The binder covered a loop-rich surface of tRNA (guanine-N(7)-)-methyltransferase, where aromatic side chains and exposed backbone lay among basic and acidic residues. It was a minibinder of 63 residues with three helices. All structures and binding outcomes described here were computed, and none was measured.

Target sequence: MTPDQPHDDPLRRPAHDRPPAPNGRPSSGVRTFTPRWRSSPLTDERMAALMPRYGVESQRLDEAARARIYGRVAPFVLEIGSGHGAAARAYAAAHPEHDVLAVEVHVPGIARMLAAADEEGLTTLRVHRGDALDLLHYAVPDGSLQAVHLFFPDPWPKARHAKRRFVQQHTLDLFARRLRPGGHVLVATDHELYAQHVREQLAEHGGYEVVEGERPSWRPTDGFEDKGTRAGRVIHELRLTPRGRG

Starting binder: MFDFDEDDDQEDDAKEILIYVDHKLRRYGYPDEFVEKTLEYLKSLPFKEQIEEFKEFVRDFRR

Structure prediction before any mutation:
């Protein structure tokens, strides 16, 4: 019952069931709606059942660790902010010779991804619940990644929030160090200003060869992309390859 | 977090809040009706309360 979760449907919760606001403000008696993007009993059950098999705790991810985790040493792919896992699962299915680590903070999204991965028999996909920059800084060895996938990152459209966008000079430096020779970054976004930001960062950085193109054949159009396309938004697809600069 | 003020930029800040919430909820596969109700709810609030609800939202999606 992945797409329909009636016992945890936020639109069907009674008003008197509403918790106080997190900042101490009392709930208004006029509102009957409380957003329920937090964990649920189903989410808790999935995490308990699946995280022991699919979860990767904080640790250095050298070849010895990856051999223990995946049962082999293979091309290593990191997806940053995997959401509910459509792209990471599709990649693992299309490339069983690669090992995939999805990094994500949102527990309901992780639970949904793992439930689907388990149903699909995906034995080469793992998840790290945590911050992607912490993982890249402290866990991922230099030269270890075949690819980084950054799909539909938070857009932050206002100029004064540009520093919150994931692609920055320092993250481009970090990617280049963590990628093996010939490795690459894939970026996808449905926000024109974000695509422009990425192009400006790459032009300023100078250390990448950049190819813009079409959706990779293995990545499905999920509900997110379908709604964006139907709203007339263009999906910008960029492949970034370091030129050997660190 | 977002750095939002009550000054001349309130309409633009409110727009960015709605874009962010719409993006995250759809990225995680929440149903259309839930997303629409959430956006309607946020739009219905005075700007100060909209900011406080948004801070709660971002905290739930960050760590």
């Amino acid at each position: 019952m992945t797409p329909d979760q009636p016992h945890d449907d936020p639109l069907r919760r009674p008003a008197h069931d509403r918790p106080p606001a997190p900042n101490g403000r009392p709930s208004s008696g006029v509102r009957t709606f409380t957003p329920r993007w937090r964990s649920s009993p189903l989410t808790d059950e999935r995490m308990a059942a699946l995280m022991p098999r699919y979860g990767v705790e904080s640790q250095r991810l050298d070849e010895a660790a990856r051999a223990r985790i995946y049962g082999r040493v293979a091309p290593f792919v990191l997806e940053i902010g995997s959401g509910h896992g459509a792209a990471a699962r599709a990649y693992a299915a299309a490339h069983p010779e690669h090992d995939v680590l999805a990094v994500e903070v949102h527990v309901p999204g992780i639970a949904r991804m793992l439930a689907a991965a388990d149903e699909e028999g995906l034995t080469t996909l793992r998840v790290h619940r945590g911050d992607a920059l912490d993982l890249l800084h402290y866990a991922v060895p230099d030269g270890s990644l075949q690819a980084v996938h950054l799909f539909f990152p938070d857009p932050w459209p206002k100029a004064r929030h540009a520093k919150r966008r994931f692609v920055q000079q320092h993250t481009l430096d970090l990617f280049a160090r963590r990628l093996r020779p010939g490795g690459h970054v894939l970026v996808a976004t449905d926000h024109e200003l974000y695509a422009q930001h990425v192009r400006e960062q790459l032009a300023e950085h100078g250390g990448y060869e950049v190819v813009e193109g079409e959706r990779p054949s293995w990545r499905p159009t999920d509900g997110f992309e379908d709604k964006g396309t139907r709203a007339g938004r263009v999906i910008h697809e960029l492949r970034l390859t370091p030129r050997g600069r660190g | 977090m977002f750095d939002f003020d009550e000054d001349d930029d309130q309409e633009d800040d409110a727009k960015e809040i709605l874009i962010y919430v719409d993006h995250k909820l759809r990225r995680y596969g929440y149903p259309d009706e839930f997303v629409e109700k959430t956006l309607e709810y946020l739009k219905s609030l005075p700007f100060k309360e909209q900011i406080e609800e948004f801070k709660e939202f971002v905290r739930d999606f960050r760590r």

Helix 1 of the binder ran along the target's loop from Phe152 to His161 and reached target Gly83 and Glu104. Helices 2 and 3 lay against the target's stretch from Arg31 to Arg38. Each design was made by swapping binder residues in the best design so far, initially this starting sequence.

## Design 1: Glu16 and Glu49

Benchmarked against the start, the variant with Glu16 to Leu and Glu49 to Ser ranked about equally for predicted binding and was not kept. In helix 1, leucine still rested on target Pro157 and Lys158 but lost glutamate's hydrogen bonds to the Lys158 backbone and His161, suggesting that these were dispensable. Position 49, in helix 3, had no lasting target contact either way.

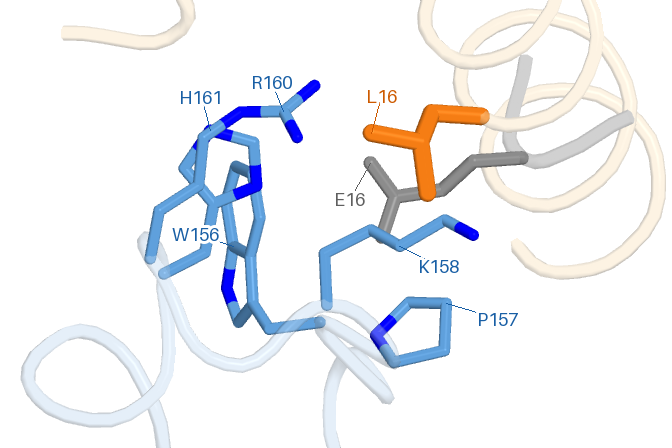
Binder Glu16 to Leu, with the old side chain gray, the new one orange, and target residues including Pro157, Lys158 and His161 blue. Throughout, dashed lines are the polar contacts of just the one model drawn; some don't hold up in repeat predictions, and the text doesn't count them.

## Design 2: Ile19 and Glu53

Ile19 to Asn with Glu53 to Asp was predicted to impair binding. Ile19, in helix 1, had leaned on target Pro157, a nonpolar surface probably ill suited to an amide, while Glu53 in helix 3 had no steady partner. No reliable pose emerged to test that reading.

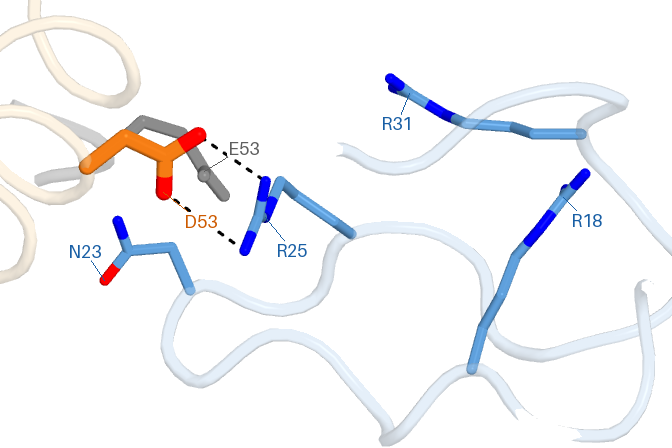
Binder Glu53 to Asp, with target Arg18, Arg25 and Arg31.

## Design 3: His23 and Lys24

In this model, His23 to Phe with Lys24 to Phe appeared to leave the binder far worse at binding, and its placement was uncertain. From helix 1, His23 had hydrogen-bonded to the backbone of target Phe152 and Pro153, and Lys24 had formed a salt bridge with target Asp154. Phenylalanine can supply neither interaction.

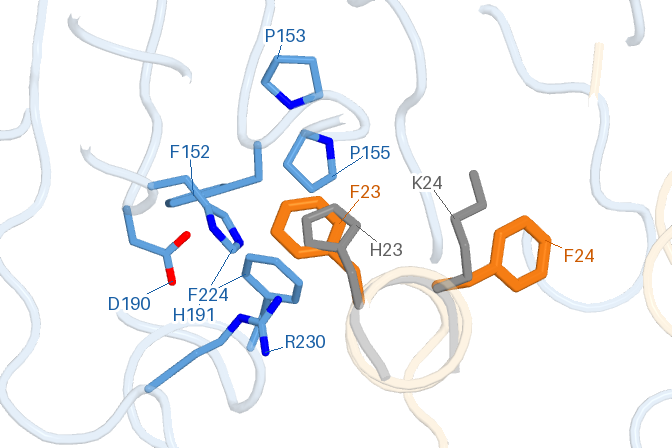
Binder His23 to Phe and Lys24 to Phe, with target Phe152, Pro153, Pro155 and Phe224.

## Design 4: Lys24

For the Lys24 to Ala variant, predicted binding deteriorated. Although no dependable pose was found, this lone swap suggested that the lysine mattered in itself. Alanine has neither the reach nor the charge to pair with target Asp154.

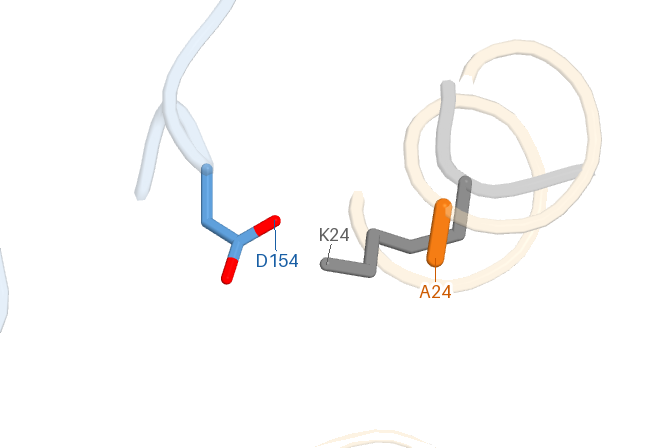
Binder Lys24 to Ala, with target Asp154.

## Design 5: Phe4

Compared with the start, the Phe4 to Arg variant ranked about equally for predicted binding and was set aside. The ring, in the binder's opening loop, had touched target His161, whereas arginine found no steady partner. That contact apparently contributed little.

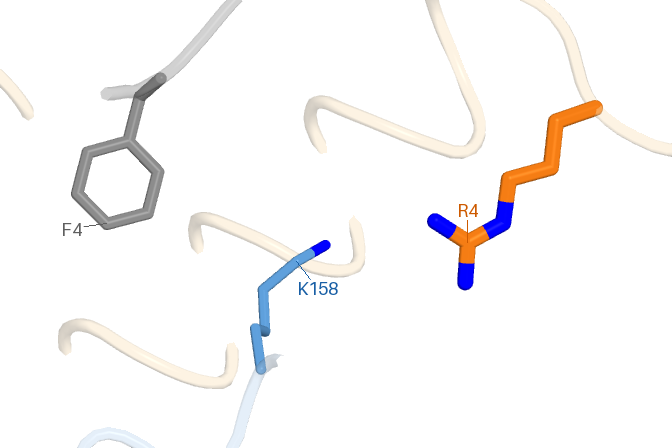
Binder Phe4 to Arg, with target Lys158 and the old binder laid onto the new pose.

## Design 6: Asp60

Asp60 to Leu made little difference to computed binding and was not adopted. In helix 3, leucine stayed against target Trp37 but gave up a hydrogen bond to it and a salt bridge with target Arg38. Nonpolar packing, including a new contact between binder Phe2 and target Arg164, may have compensated.

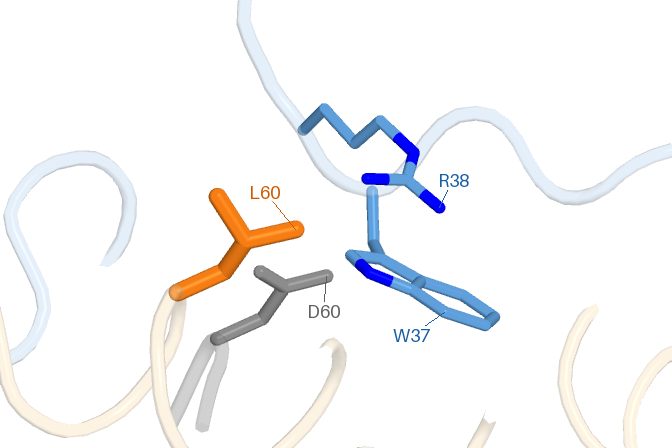
Binder Asp60 to Leu, with target Trp37 and Arg38.

## Design 7: Glu16, Arg26 and Tyr30

In the model, Glu16 to Asp, Arg26 to Met and Tyr30 to Leu together left binding far worse, with no trustworthy pose. Aspartate shortened the reach toward target Lys158 and His161, and methionine replaced a helix 1 side chain lying on target Phe224. Leucine lacked the hydroxyl through which the loop residue Tyr30 had bonded to target His106 and the Trp37 backbone. Any of these could have been responsible.

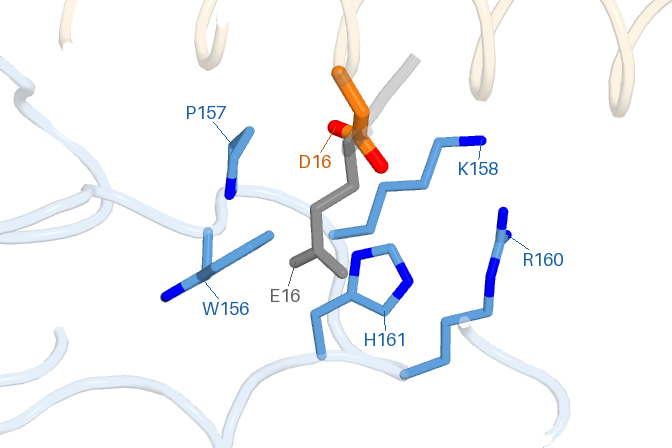
Binder Glu16 to Asp, with target Pro157, Lys158 and His161.

## Design 8: Arg62

For the Arg62 to Asn variant, predicted binding improved, making it the best design so far. At the end of helix 3, asparagine settled against target Val105, which arginine had only grazed. The pose shifted, bringing binder Leu25 onto target Trp37 and moving binder Phe34 from target Pro10, Leu11 and Pro35 to Arg36. A shorter, neutral side chain may have fitted this spot more easily.

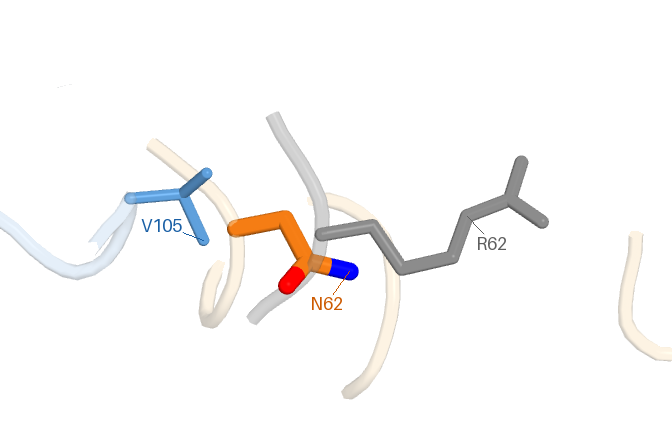
Binder Arg62 to Asn, with target Val105.

## Design 9: Met1 and Phe57

Against the best design so far, the variant with Met1 to Asp and Phe57 to Ile ranked higher for predicted binding, and both swaps were kept. The binder's first residue retained its backbone hydrogen bond to target Arg164, whose charge may favor a nearby aspartate. In helix 3, isoleucine met target Pro35, whereas phenylalanine had met Trp37. Binder Tyr20 lost its hydrogen bond to target Asp154, so the contacts gave no clear account of the gain.

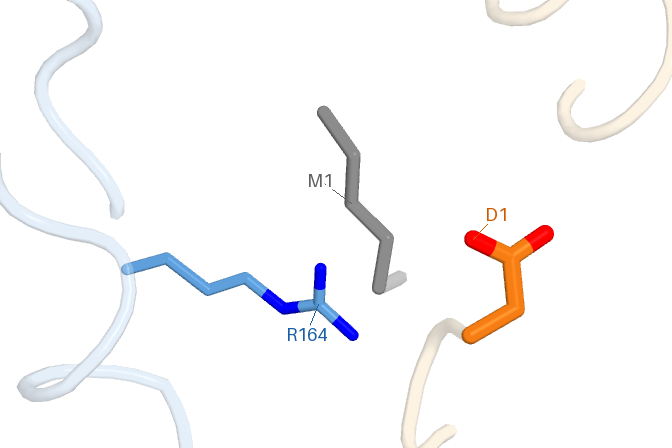
Binder Met1 to Asp, with target Arg164.

## Design 10: Lys24 and Arg63

Lys24 to Arg with Arg63 to Leu was predicted to weaken binding. Arginine preserved the salt bridge with target Asp154, and the terminal leucine gained contact with target Arg38 and Arg129. However, binder Arg27 lost its hydrogen bonds to the backbone of target Gly81 and Phe151 and its packing against Phe152, which may have outweighed the additions.

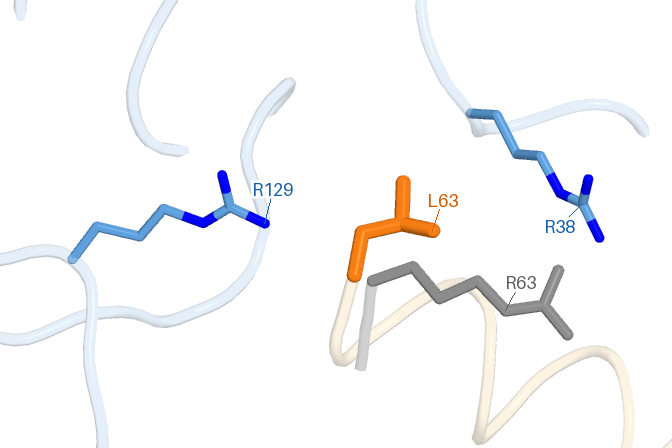
Binder Arg63 to Leu, with target Arg38 and Arg129.

## Design 11: Arg27

In this model, Arg27 to Lys appeared to leave the binder better at binding, and the swap was carried forward. From helix 1, lysine kept the hydrogen bonds to the backbone of target Gly81 and Phe151, while packing against Gly83 in place of Phe152. Its compact amine may have suited those carbonyls better than a broad guanidinium group. The pose also shifted, pairing binder Asp22 with target Arg230.

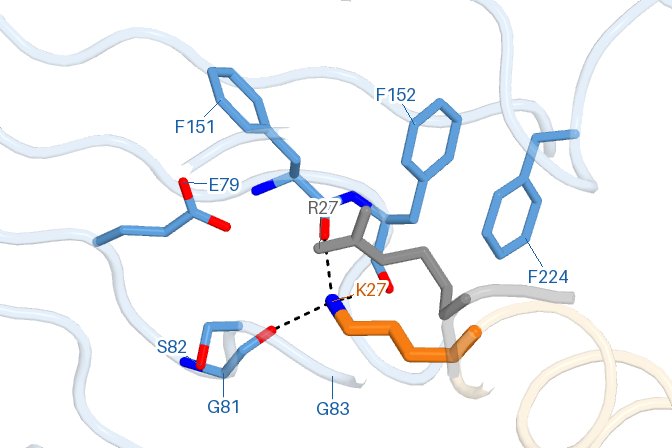
Binder Arg27 to Lys, with target Gly81, Gly83, Phe151 and Phe224.

## Design 12: Arg26 and Leu45

For the variant with Arg26 to Val and Leu45 to Lys, predicted binding deteriorated sharply. Valine still touched target Gly223 and Phe224 but no longer reached Arg230, and binder Tyr30 let go of target Arg36. Position 45, in a binder loop, had no steady target contact before or after, so any effect there was probably indirect.

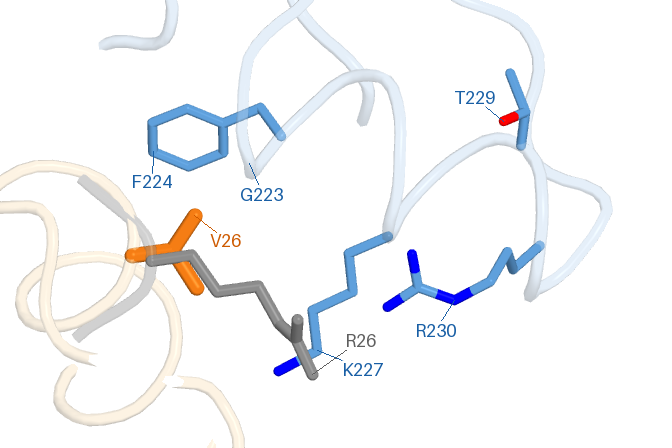
Binder Arg26 to Val, with target Gly223, Phe224 and Arg230.

## Design 13: Leu45

Benchmarked against the best design so far, the Leu45 to Ala variant ranked far lower for predicted binding. Neither side chain engaged the target, yet the pose moved and binder Phe2 left target Trp156 and Arg164 for Phe33. Leucine may have braced the binder's own fold, a role that both alanine and the earlier lysine would fill poorly.

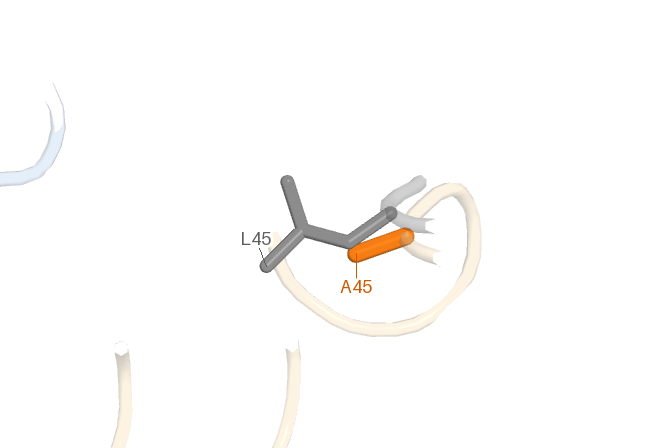
Binder Leu45 to Ala, with the old binder laid onto the new pose and no target residue near enough to draw.

## Design 14: Asp12, Glu53 and Val58

Asp12 to Asn, Glu53 to Phe and Val58 to Phe together were predicted to improve binding, and all were kept. In helix 3, position 53 traded a salt bridge with target Arg31 for packing against Phe33, while position 58 newly reached target Trp156. Position 12, in helix 1, still only brushed target Lys158. Aromatic packing was a plausible source of the gain, though no swap was tested alone.

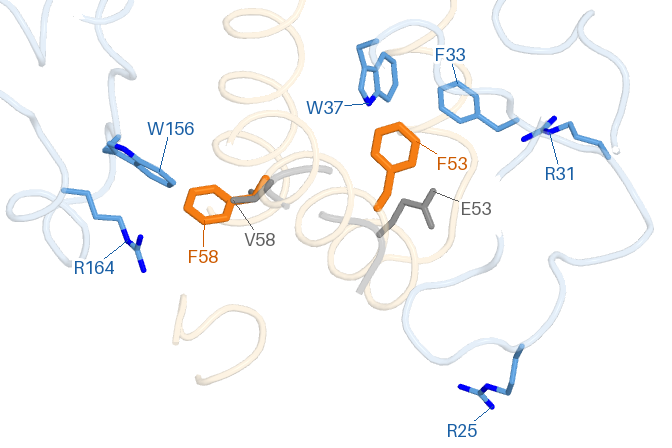
Binder Glu53 to Phe and Val58 to Phe, with target Arg31, Phe33 and Trp156.

## Design 15: Phe34 and Lys37

In the model, Phe34 to Tyr with Lys37 to Gln left binding about the same, and neither swap was retained. In helix 2, tyrosine preserved the ring's contacts with target Arg36 and Trp37 and added a hydrogen bond to the Arg36 backbone. Glutamine bonded to target Arg18, where lysine had been unengaged. The new bonds may only have repaid the cost of displacing water.

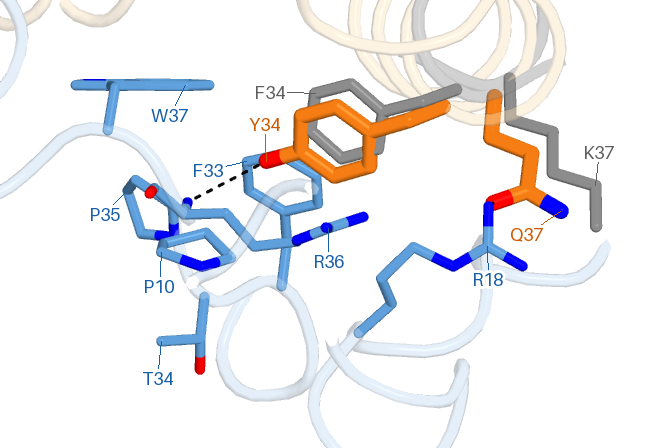
Binder Phe34 to Tyr and Lys37 to Gln, with target Arg18, Arg36 and Trp37.

## Design 16: Tyr28

For the Tyr28 to Ile variant, computed binding declined. At the end of helix 1, isoleucine still met target His106 and Gly109 but lost the contact with Gly83 and the hydrogen bond to Glu104. As the pose shifted, binder Ile19 also left target Pro157. Tyrosine's length and hydroxyl probably helped seat the helix.

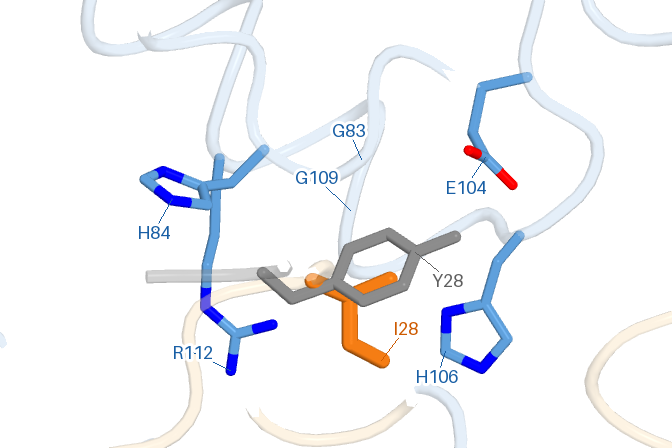
Binder Tyr28 to Ile, with target Gly83, Glu104, His106 and Gly109.

## Design 17: Lys24 and Leu25

Set against the best design so far, the variant with Lys24 to Leu and Leu25 to Gln ranked far lower for predicted binding. The binder took a different pose, with Leu24 against target Phe33 and Pro35. Helix 1 lost both its salt bridge to target Asp154 and the packing of position 25 against target Trp37, either of which may have held its orientation.

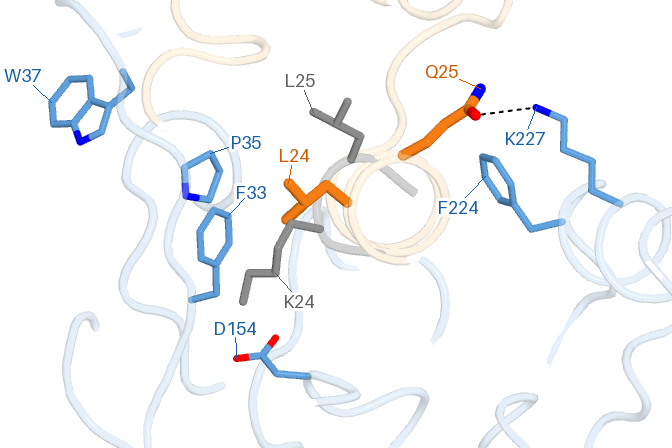
Binder Lys24 to Leu and Leu25 to Gln, with target Phe33, Pro35, Trp37 and Asp154.

## Design 18: Asp13 and Arg59

Asp13 to Glu with Arg59 to Phe was predicted to impair binding severely. In helix 1, the longer acid kept the salt bridge to target Lys158 but lost the one to Arg160. In helix 3, phenylalanine lay along target Thr34, Pro35 and Arg36, where arginine had made no lasting contact. The pose shifted and binder Asp1 and Phe2 released target Arg164, so the new packing may have come at the expense of existing contacts.

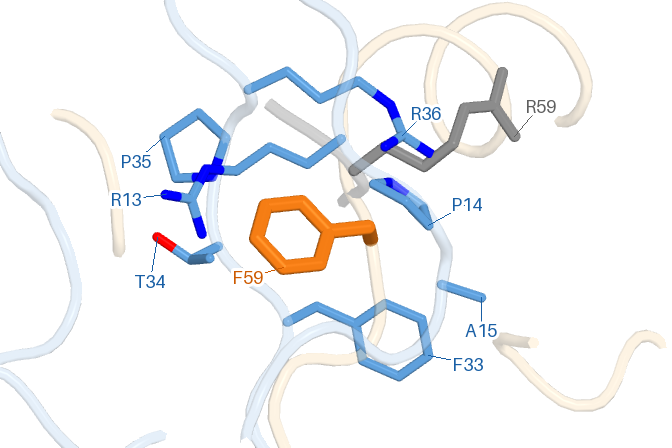
Binder Arg59 to Phe, with target Thr34, Pro35 and Arg36 and the old binder laid onto the new pose.

## What the predictions favored

Design 14 was the best overall and ranked far above the start for predicted binding. It carried Met1 to Asp, Asp12 to Asn, Arg27 to Lys, Glu53 to Phe, Phe57 to Ile, Val58 to Phe and Arg62 to Asn.

Final binder: DFDFDEDDDQENDAKEILIYVDHKLRKYGYPDEFVEKTLEYLKSLPFKEQIEFFKEIFRDFNR

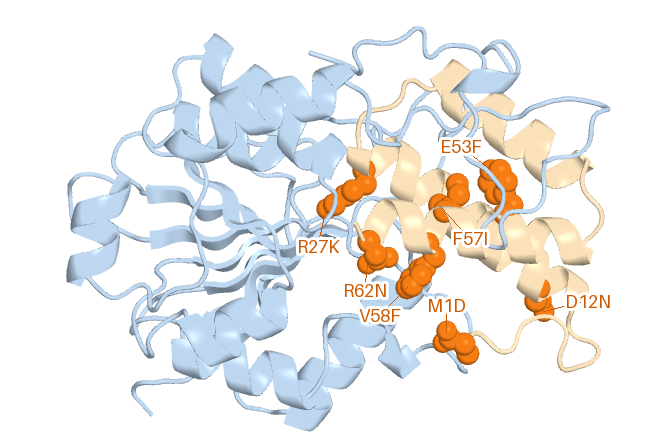
The final complex, with the target pale blue, the binder pale orange and the side chains that differ from the start as orange spheres.

The predictions favored closely matched polar side chains on helix 1. Single swaps supported lysine at 24 for target Asp154, lysine at 27 for the backbone of target Gly81 and Phe151, and tyrosine at 28 for target Glu104. Combined swaps suggested, less firmly, keeping aspartate at 13 near target Lys158 and Arg160, a nonpolar residue at 19 on target Pro157, and histidine at 23 against the target's backbone.

On helix 3, they favored asparagine over arginine at 62 and, as part of a group of swaps, aromatic rings at 53 and 58 facing target Phe33 and Trp156. Binder positions 4, 34, 37, 49 and 60 tolerated the swaps tried, as did position 16 for leucine. The changes to avoid were replacing the polar anchors at binder positions 23, 24 and 28 with hydrocarbon side chains, shrinking binder Leu45 even though it lay off the interface, and adding peripheral contacts at the cost of established ones.